The target is a DUF1579 domain-containing protein from Acetobacter: MIWQAIAERYGFLALCCVLSGAAIRCEAAEAGTSPVPSQVQGLSGCWKGDGTVMKKPVWIHLAAKPIVLGAMLTIDATSTAKNDKSDRYAAHLLFGAGPETAPHPDAQHPVSAFWADSFGGTFAVTGSGITLLDGFDIVYHYPQQTFLNQWRKQGNHLTWEIFTMSSGSVLKKLFAQYRLQSTPCTSTDHKE

The starting binder is a nanobody, numbered sequentially along its chain: QVQLVESGGGVVQPGRSLRLSCAASGFSVSTANMGWYRQAPGKQRELVASIYGVDGDTNYADSVKGRFTISRDNSKNTMYLQMNSLKPEDTAVYYCAKISYWGLGPPKVYWGQGTQVTVSS

No experiment stands behind the structures and outcomes below; all are computed predictions.

What do the binder replacements S100->D and Y110->T do to binding? In CDR3, S100 hydrogen-bonds to target K56 and D87, while Y110 only brushes D87. They are predicted to impair it, and no reliable pose emerges. An aspartate beside target D87 may be repelled, though the two effects cannot be separated. The parent sequence, the best design so far, changes only when a variant beats it.

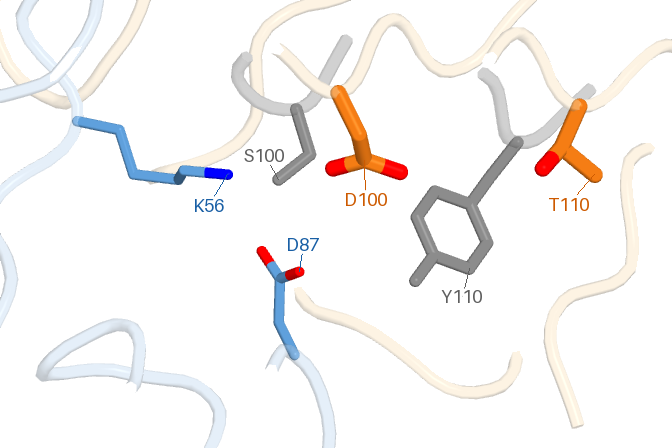
S100->D and Y110->T near target K56 and D87, with old side chains gray, new ones orange and target residues blue. Here and below, any dashes link polar atoms that lie close in one sampled model; the text counts only contacts that most of the models share.

Is the combination N33->I, W102->N and P106->L affinity-enhancing, reducing or neutral? N33 in CDR1 hydrogen-bonds to the target's M54 backbone. In CDR3, W102 nestles among target residues including V58, Y89 and F119 and hydrogen-bonds to D87, while P106 rests on target F123. The prediction is affinity-reducing, with no dependable pose. Asparagine probably cannot fill the tryptophan's space.

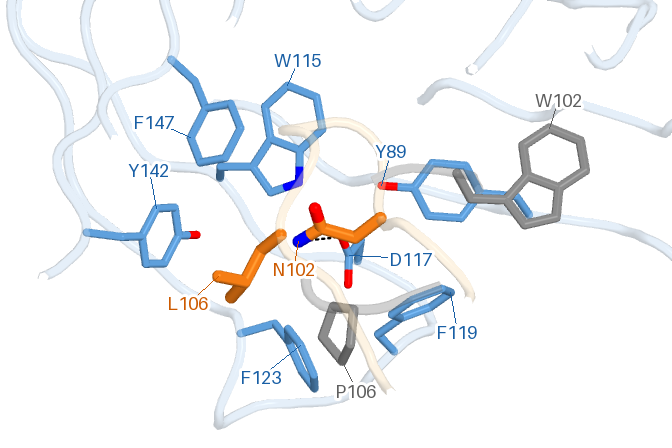
W102->N and P106->L near target Y89, W115, F119 and F123.

Does the G26->I, K108->A variant bind less well than the parent sequence? G26 in CDR1 grazes target D84, and K108 in CDR3 forms a salt bridge with target D87. Yes, it is predicted to bind far less well. Its placement is uncertain, but the lost charge pair or crowding at position 26 could be responsible.

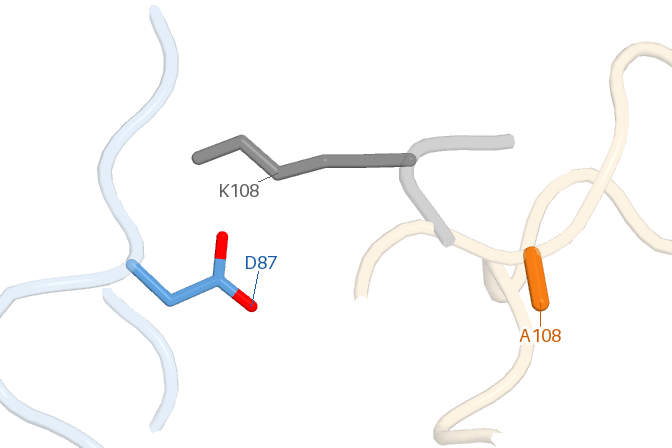
K108->A beside target D87, with the variant laid onto the parent's pose.

Would K98->R, Y101->H and W102->D make the binder better? In CDR3, K98 pairs with target D84, Y101 lies against target M54 and F175, and W102 fills the site around target Y89. Probably not; predicted binding is far worse, with no trustworthy pose. A likely contributor is aspartate replacing a large ring next to the target's acidic D87.

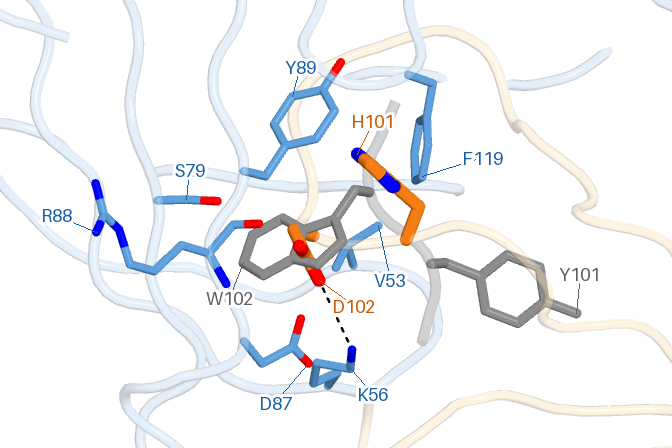
W102->D and Y101->H near target K56, D87, Y89 and F119.

Does the T31->L, L104->V variant retain, exceed or fall short of the parent sequence's binding? T31 in CDR1 touches target P57 and hydrogen-bonds to N83, while L104 in CDR3 meets target W115, Y140, Y142 and F147. It roughly retains the predicted binding and is not carried forward. L31 lies against target P57 and N83, with a backbone hydrogen bond to the latter. V104 reaches only target Y142 and F147, and binder Y101 loses target F175. Added packing in CDR1 may offset these losses.

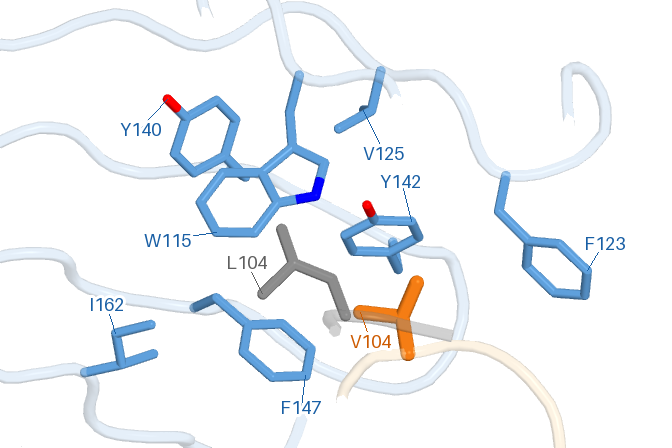
L104->V among target W115, Y140, Y142 and F147.

Is the G53->T, Y110->H version a better binder than the parent sequence? G53 in CDR2 skims target K55, and Y110 skims target D87. Yes, it is predicted to be better, and it becomes the parent sequence. T53 rests on target K56, while H110 has no lasting contact. Binder T31, Y52 and V54 gain packing against target N83, K55 and P57, respectively. That may outweigh losing binder K98's salt bridge and the hydrogen bonds from T31 and S100 to target N83 and K56.

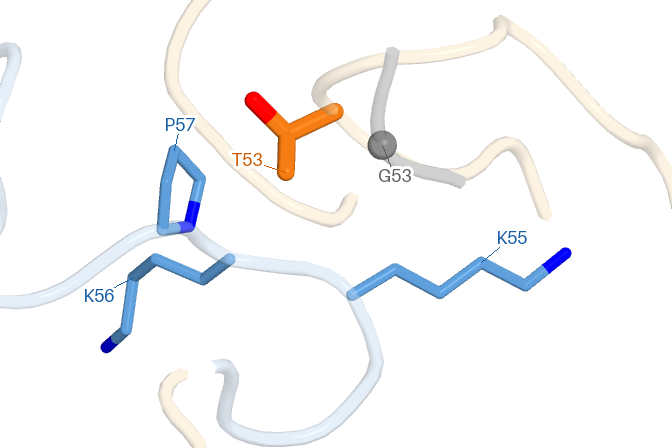
G53->T beside target K55, K56 and P57.

How do Y101->L and G105->Y affect binding? Y101 covers target M54 and F175, and G105 in CDR3 lightly contacts target Y142 and F147. They greatly impair predicted binding, leaving the pose unresolved. Leucine may be a poor substitute for a flat ring, and tyrosine may not fit where glycine sits.

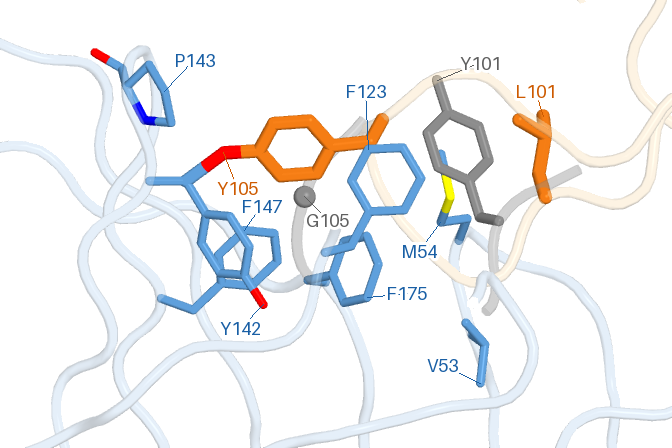
Y101->L and G105->Y near target M54, Y142, F147 and F175.

Would you class D57->E with G103->S as raising, lowering or preserving affinity? D57 in CDR2 forms a salt bridge with target K55, and G103 in CDR3 grazes target Y89, W115, D117 and F175. Computed affinity is much lower, and no clear pose forms. Both changes look modest, but position 103 may lack room for any side chain.

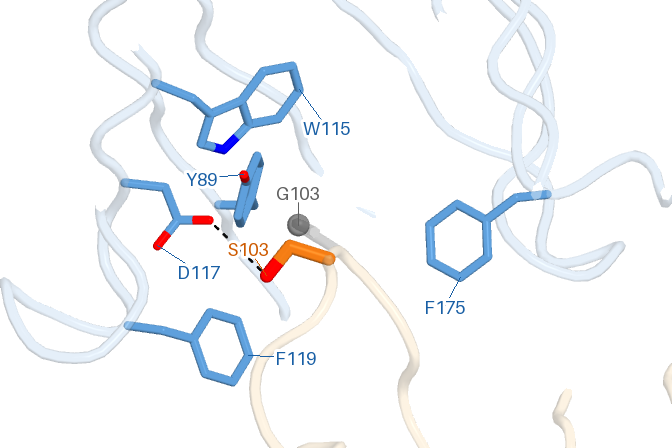
G103->S among target Y89, W115, D117 and F175.

Does the T53->G, D57->S, P106->R variant bind more weakly than the parent sequence? T53 touches target K56, D57 pairs with target K55, and P106 sits on target F123. No, it is predicted to bind far better, and it becomes the parent sequence. R106 spans target F119 and F123, S57 hydrogen-bonds to target K55, and the restored G53 just brushes that lysine. Binder F27, S28 and T31 gain contacts with target D84, N83 and P57, though some packing elsewhere goes. Arginine's long chain and flat tip plausibly suit the aromatic rings, but its contribution is not isolated.

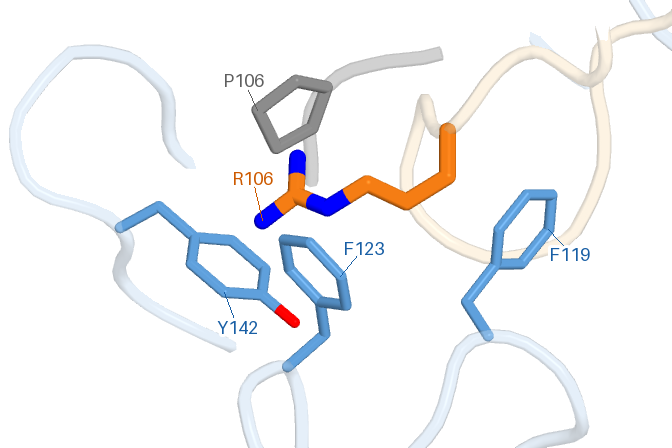
P106->R beside target F119, F123 and Y142.

Would S57->D, V109->L and H110->Y improve the binder? S57 hydrogen-bonds to target K55, while V109 and H110 in CDR3 make no persistent contact. Probably not; the prediction is far worse. The pose shifts, none of the new residues holds the target, and the contacts of binder F27, S28 and T31 disappear. Since D57 and Y110 both occur in the starting design, local contacts do not readily explain so large a drop.

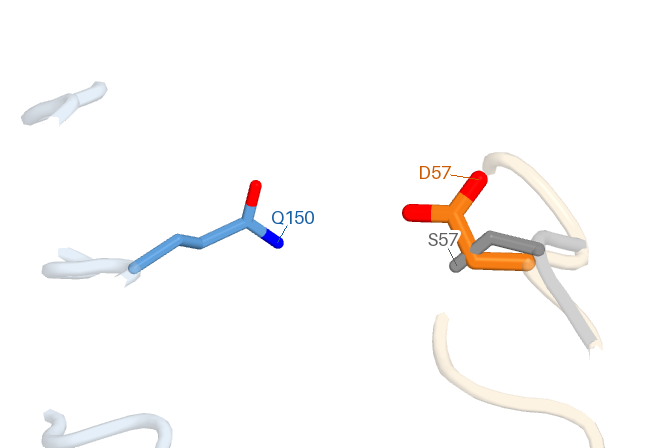
S57->D and target Q150, with the old binder laid onto the new pose.

Does the R106->G, P107->G variant match, surpass or trail the parent sequence? R106 lies across target F119 and F123, and its CDR3 neighbour P107 just reaches F119. It trails far behind in predicted binding, without a reliable pose. Two glycines probably remove packing and loosen the loop.

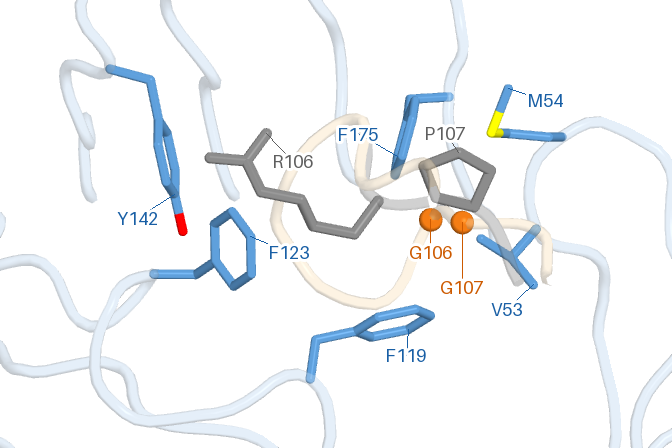
R106->G and P107->G near target F119, F123 and Y142.

Is the G26->S, R106->S version the better binder? In the parent sequence, G26 brushes target D84 and R106 covers target F119 and F123. No, it is predicted to be much poorer, and its pose is uncertain. Serine, like glycine, is probably too short to span those rings, although position 26 may also matter.

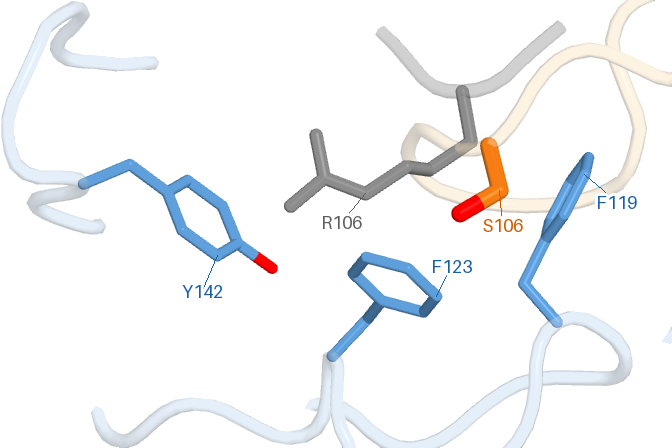
R106->S near target F119, F123 and Y142, with the variant laid onto the parent's pose.

What happens to binding with S57->F and G105->Y? S57 hydrogen-bonds to target K55, and G105 skims target F147 and F175. Modelled binding is severely impaired, with no convincing pose. Phenylalanine cannot keep serine's hydrogen bond, and tyrosine at 105 again accompanies a large loss, suggesting crowding.

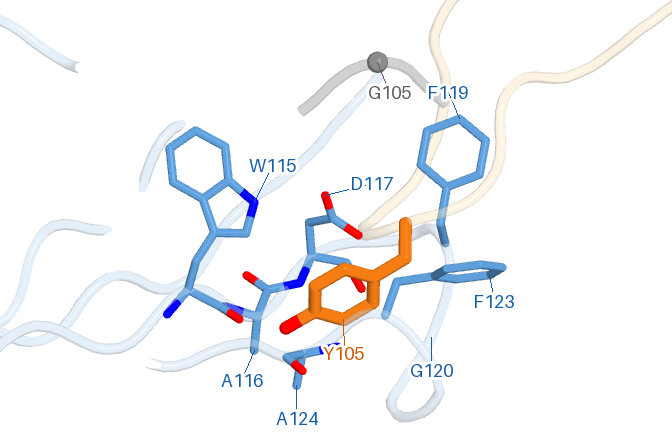
G105->Y near target W115, D117, F119 and F123, with the variant laid onto the parent's pose.

Are V54->Q, D55->W and S100->R together affinity-enhancing, reducing or neutral? In CDR2, V54 shares a backbone hydrogen bond with target K55, and D55 forms a salt bridge with it. S100 bonds to target K56 and D87. They are predicted to be strongly affinity-reducing, and no pose is well supported. Tryptophan removes a charge pair, while arginine may be too bulky for the serine's site.

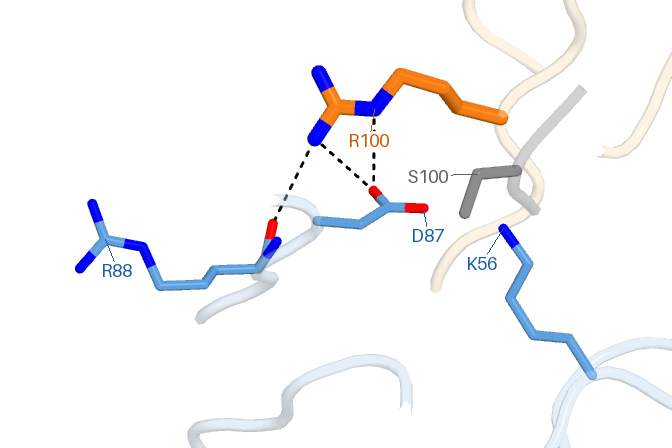
S100->R beside target K56, D87 and R88.

Does the F27->Y, Y52->R, Y101->G variant bind less well than the parent sequence? F27 in CDR1 leans on target D84, Y52 in CDR2 on target M54, and Y101 on target M54 and F175. Yes, predicted binding is far weaker, with no settled pose. Stripping both tyrosine rings from the target's methionine is a plausible cause.

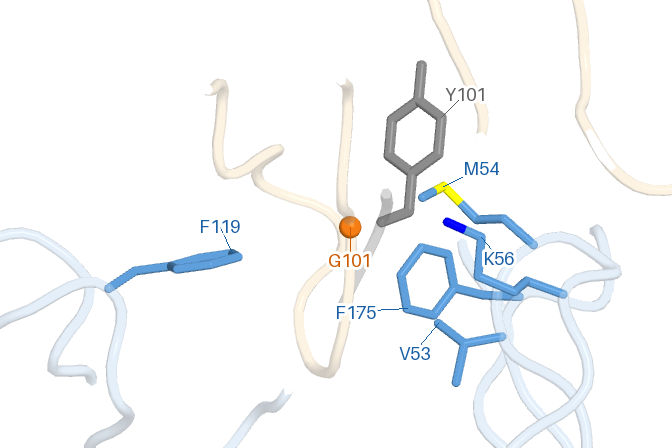
Y101->G near target M54, K56 and F175.

Would V54->G and K108->A help? V54 bonds to the target's K55 backbone, while K108 pairs with target D87, hydrogen-bonds to the R88 backbone and rests on F119. Probably not; computed binding is far worse. G54 loses steady contact and A108 only grazes target F119, although binder W102 regains target R88. Both variants containing K108->A fare badly, which implicates the lysine without isolating it.

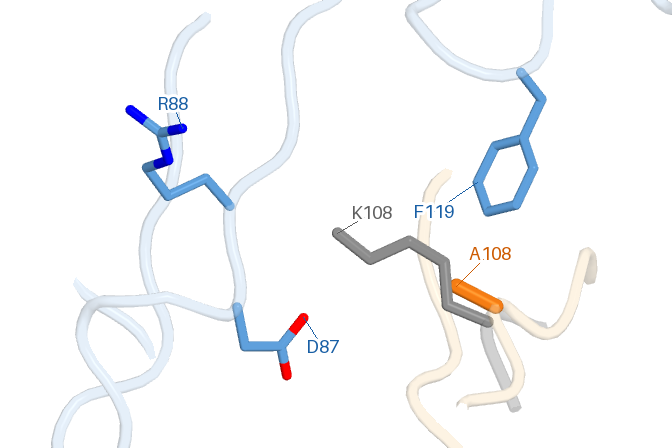
K108->A beside target D87, R88 and F119.

Does the S28->K, D55->E variant retain, exceed or fall short of the parent sequence's binding? S28 in CDR1 shares a backbone hydrogen bond with target N83, and D55 lies against target K55 in a salt bridge. It is predicted to fall far short, with no dependable pose. The contacts offer little explanation, since the backbone at 28 and the charge at 55 both remain.

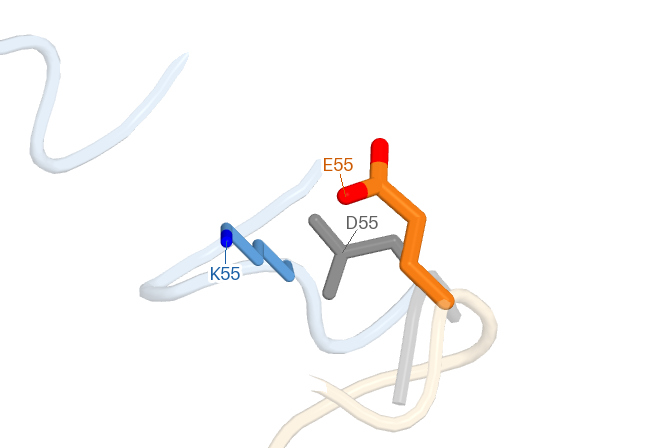
D55->E beside target K55, with the variant laid onto the parent's pose.

The best design overall carries D57->S, P106->R and Y110->H and is predicted to bind far better than the start: QVQLVESGGGVVQPGRSLRLSCAASGFSVSTANMGWYRQAPGKQRELVASIYGVDGSTNYADSVKGRFTISRDNSKNTMYLQMNSLKPEDTAVYYCAKISYWGLGRPKVHWGQGTQVTVSS

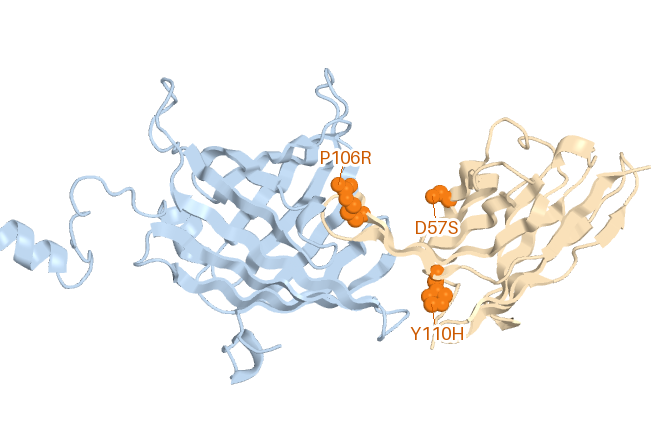
The final complex, with the target pale blue, the binder pale orange and side chains that differ from the start as orange spheres.

The predictions favor a binder whose CDR3 covers the target's aromatic and hydrophobic surface. That means tryptophan at 102 beside target Y89, tyrosine at 101 against target M54 and F175, and an aliphatic residue at 104 against target Y142 and F147. A long side chain such as arginine at 106 appears to suit target F119 and F123.

Around this core, they favor binder lysines at 98 and 108 for the target's acidic D84 and D87, and a small hydrogen-bonding serine at 100. In CDR2, aspartate at 55 and serine at 57 engage target K55, and tyrosine at 52 meets target M54. CDR1 adds contacts with target M54, P57, N83 and D84. Histidine at 110 accompanies the gains without an evident contact.

The predictions disfavor enlarging binder glycines 26, 103 and 105, replacing the large rings at 101 and 102, putting a charge at 100, or cutting back R106 or K108. Because every variant combines replacements, each of these preferences remains an inference.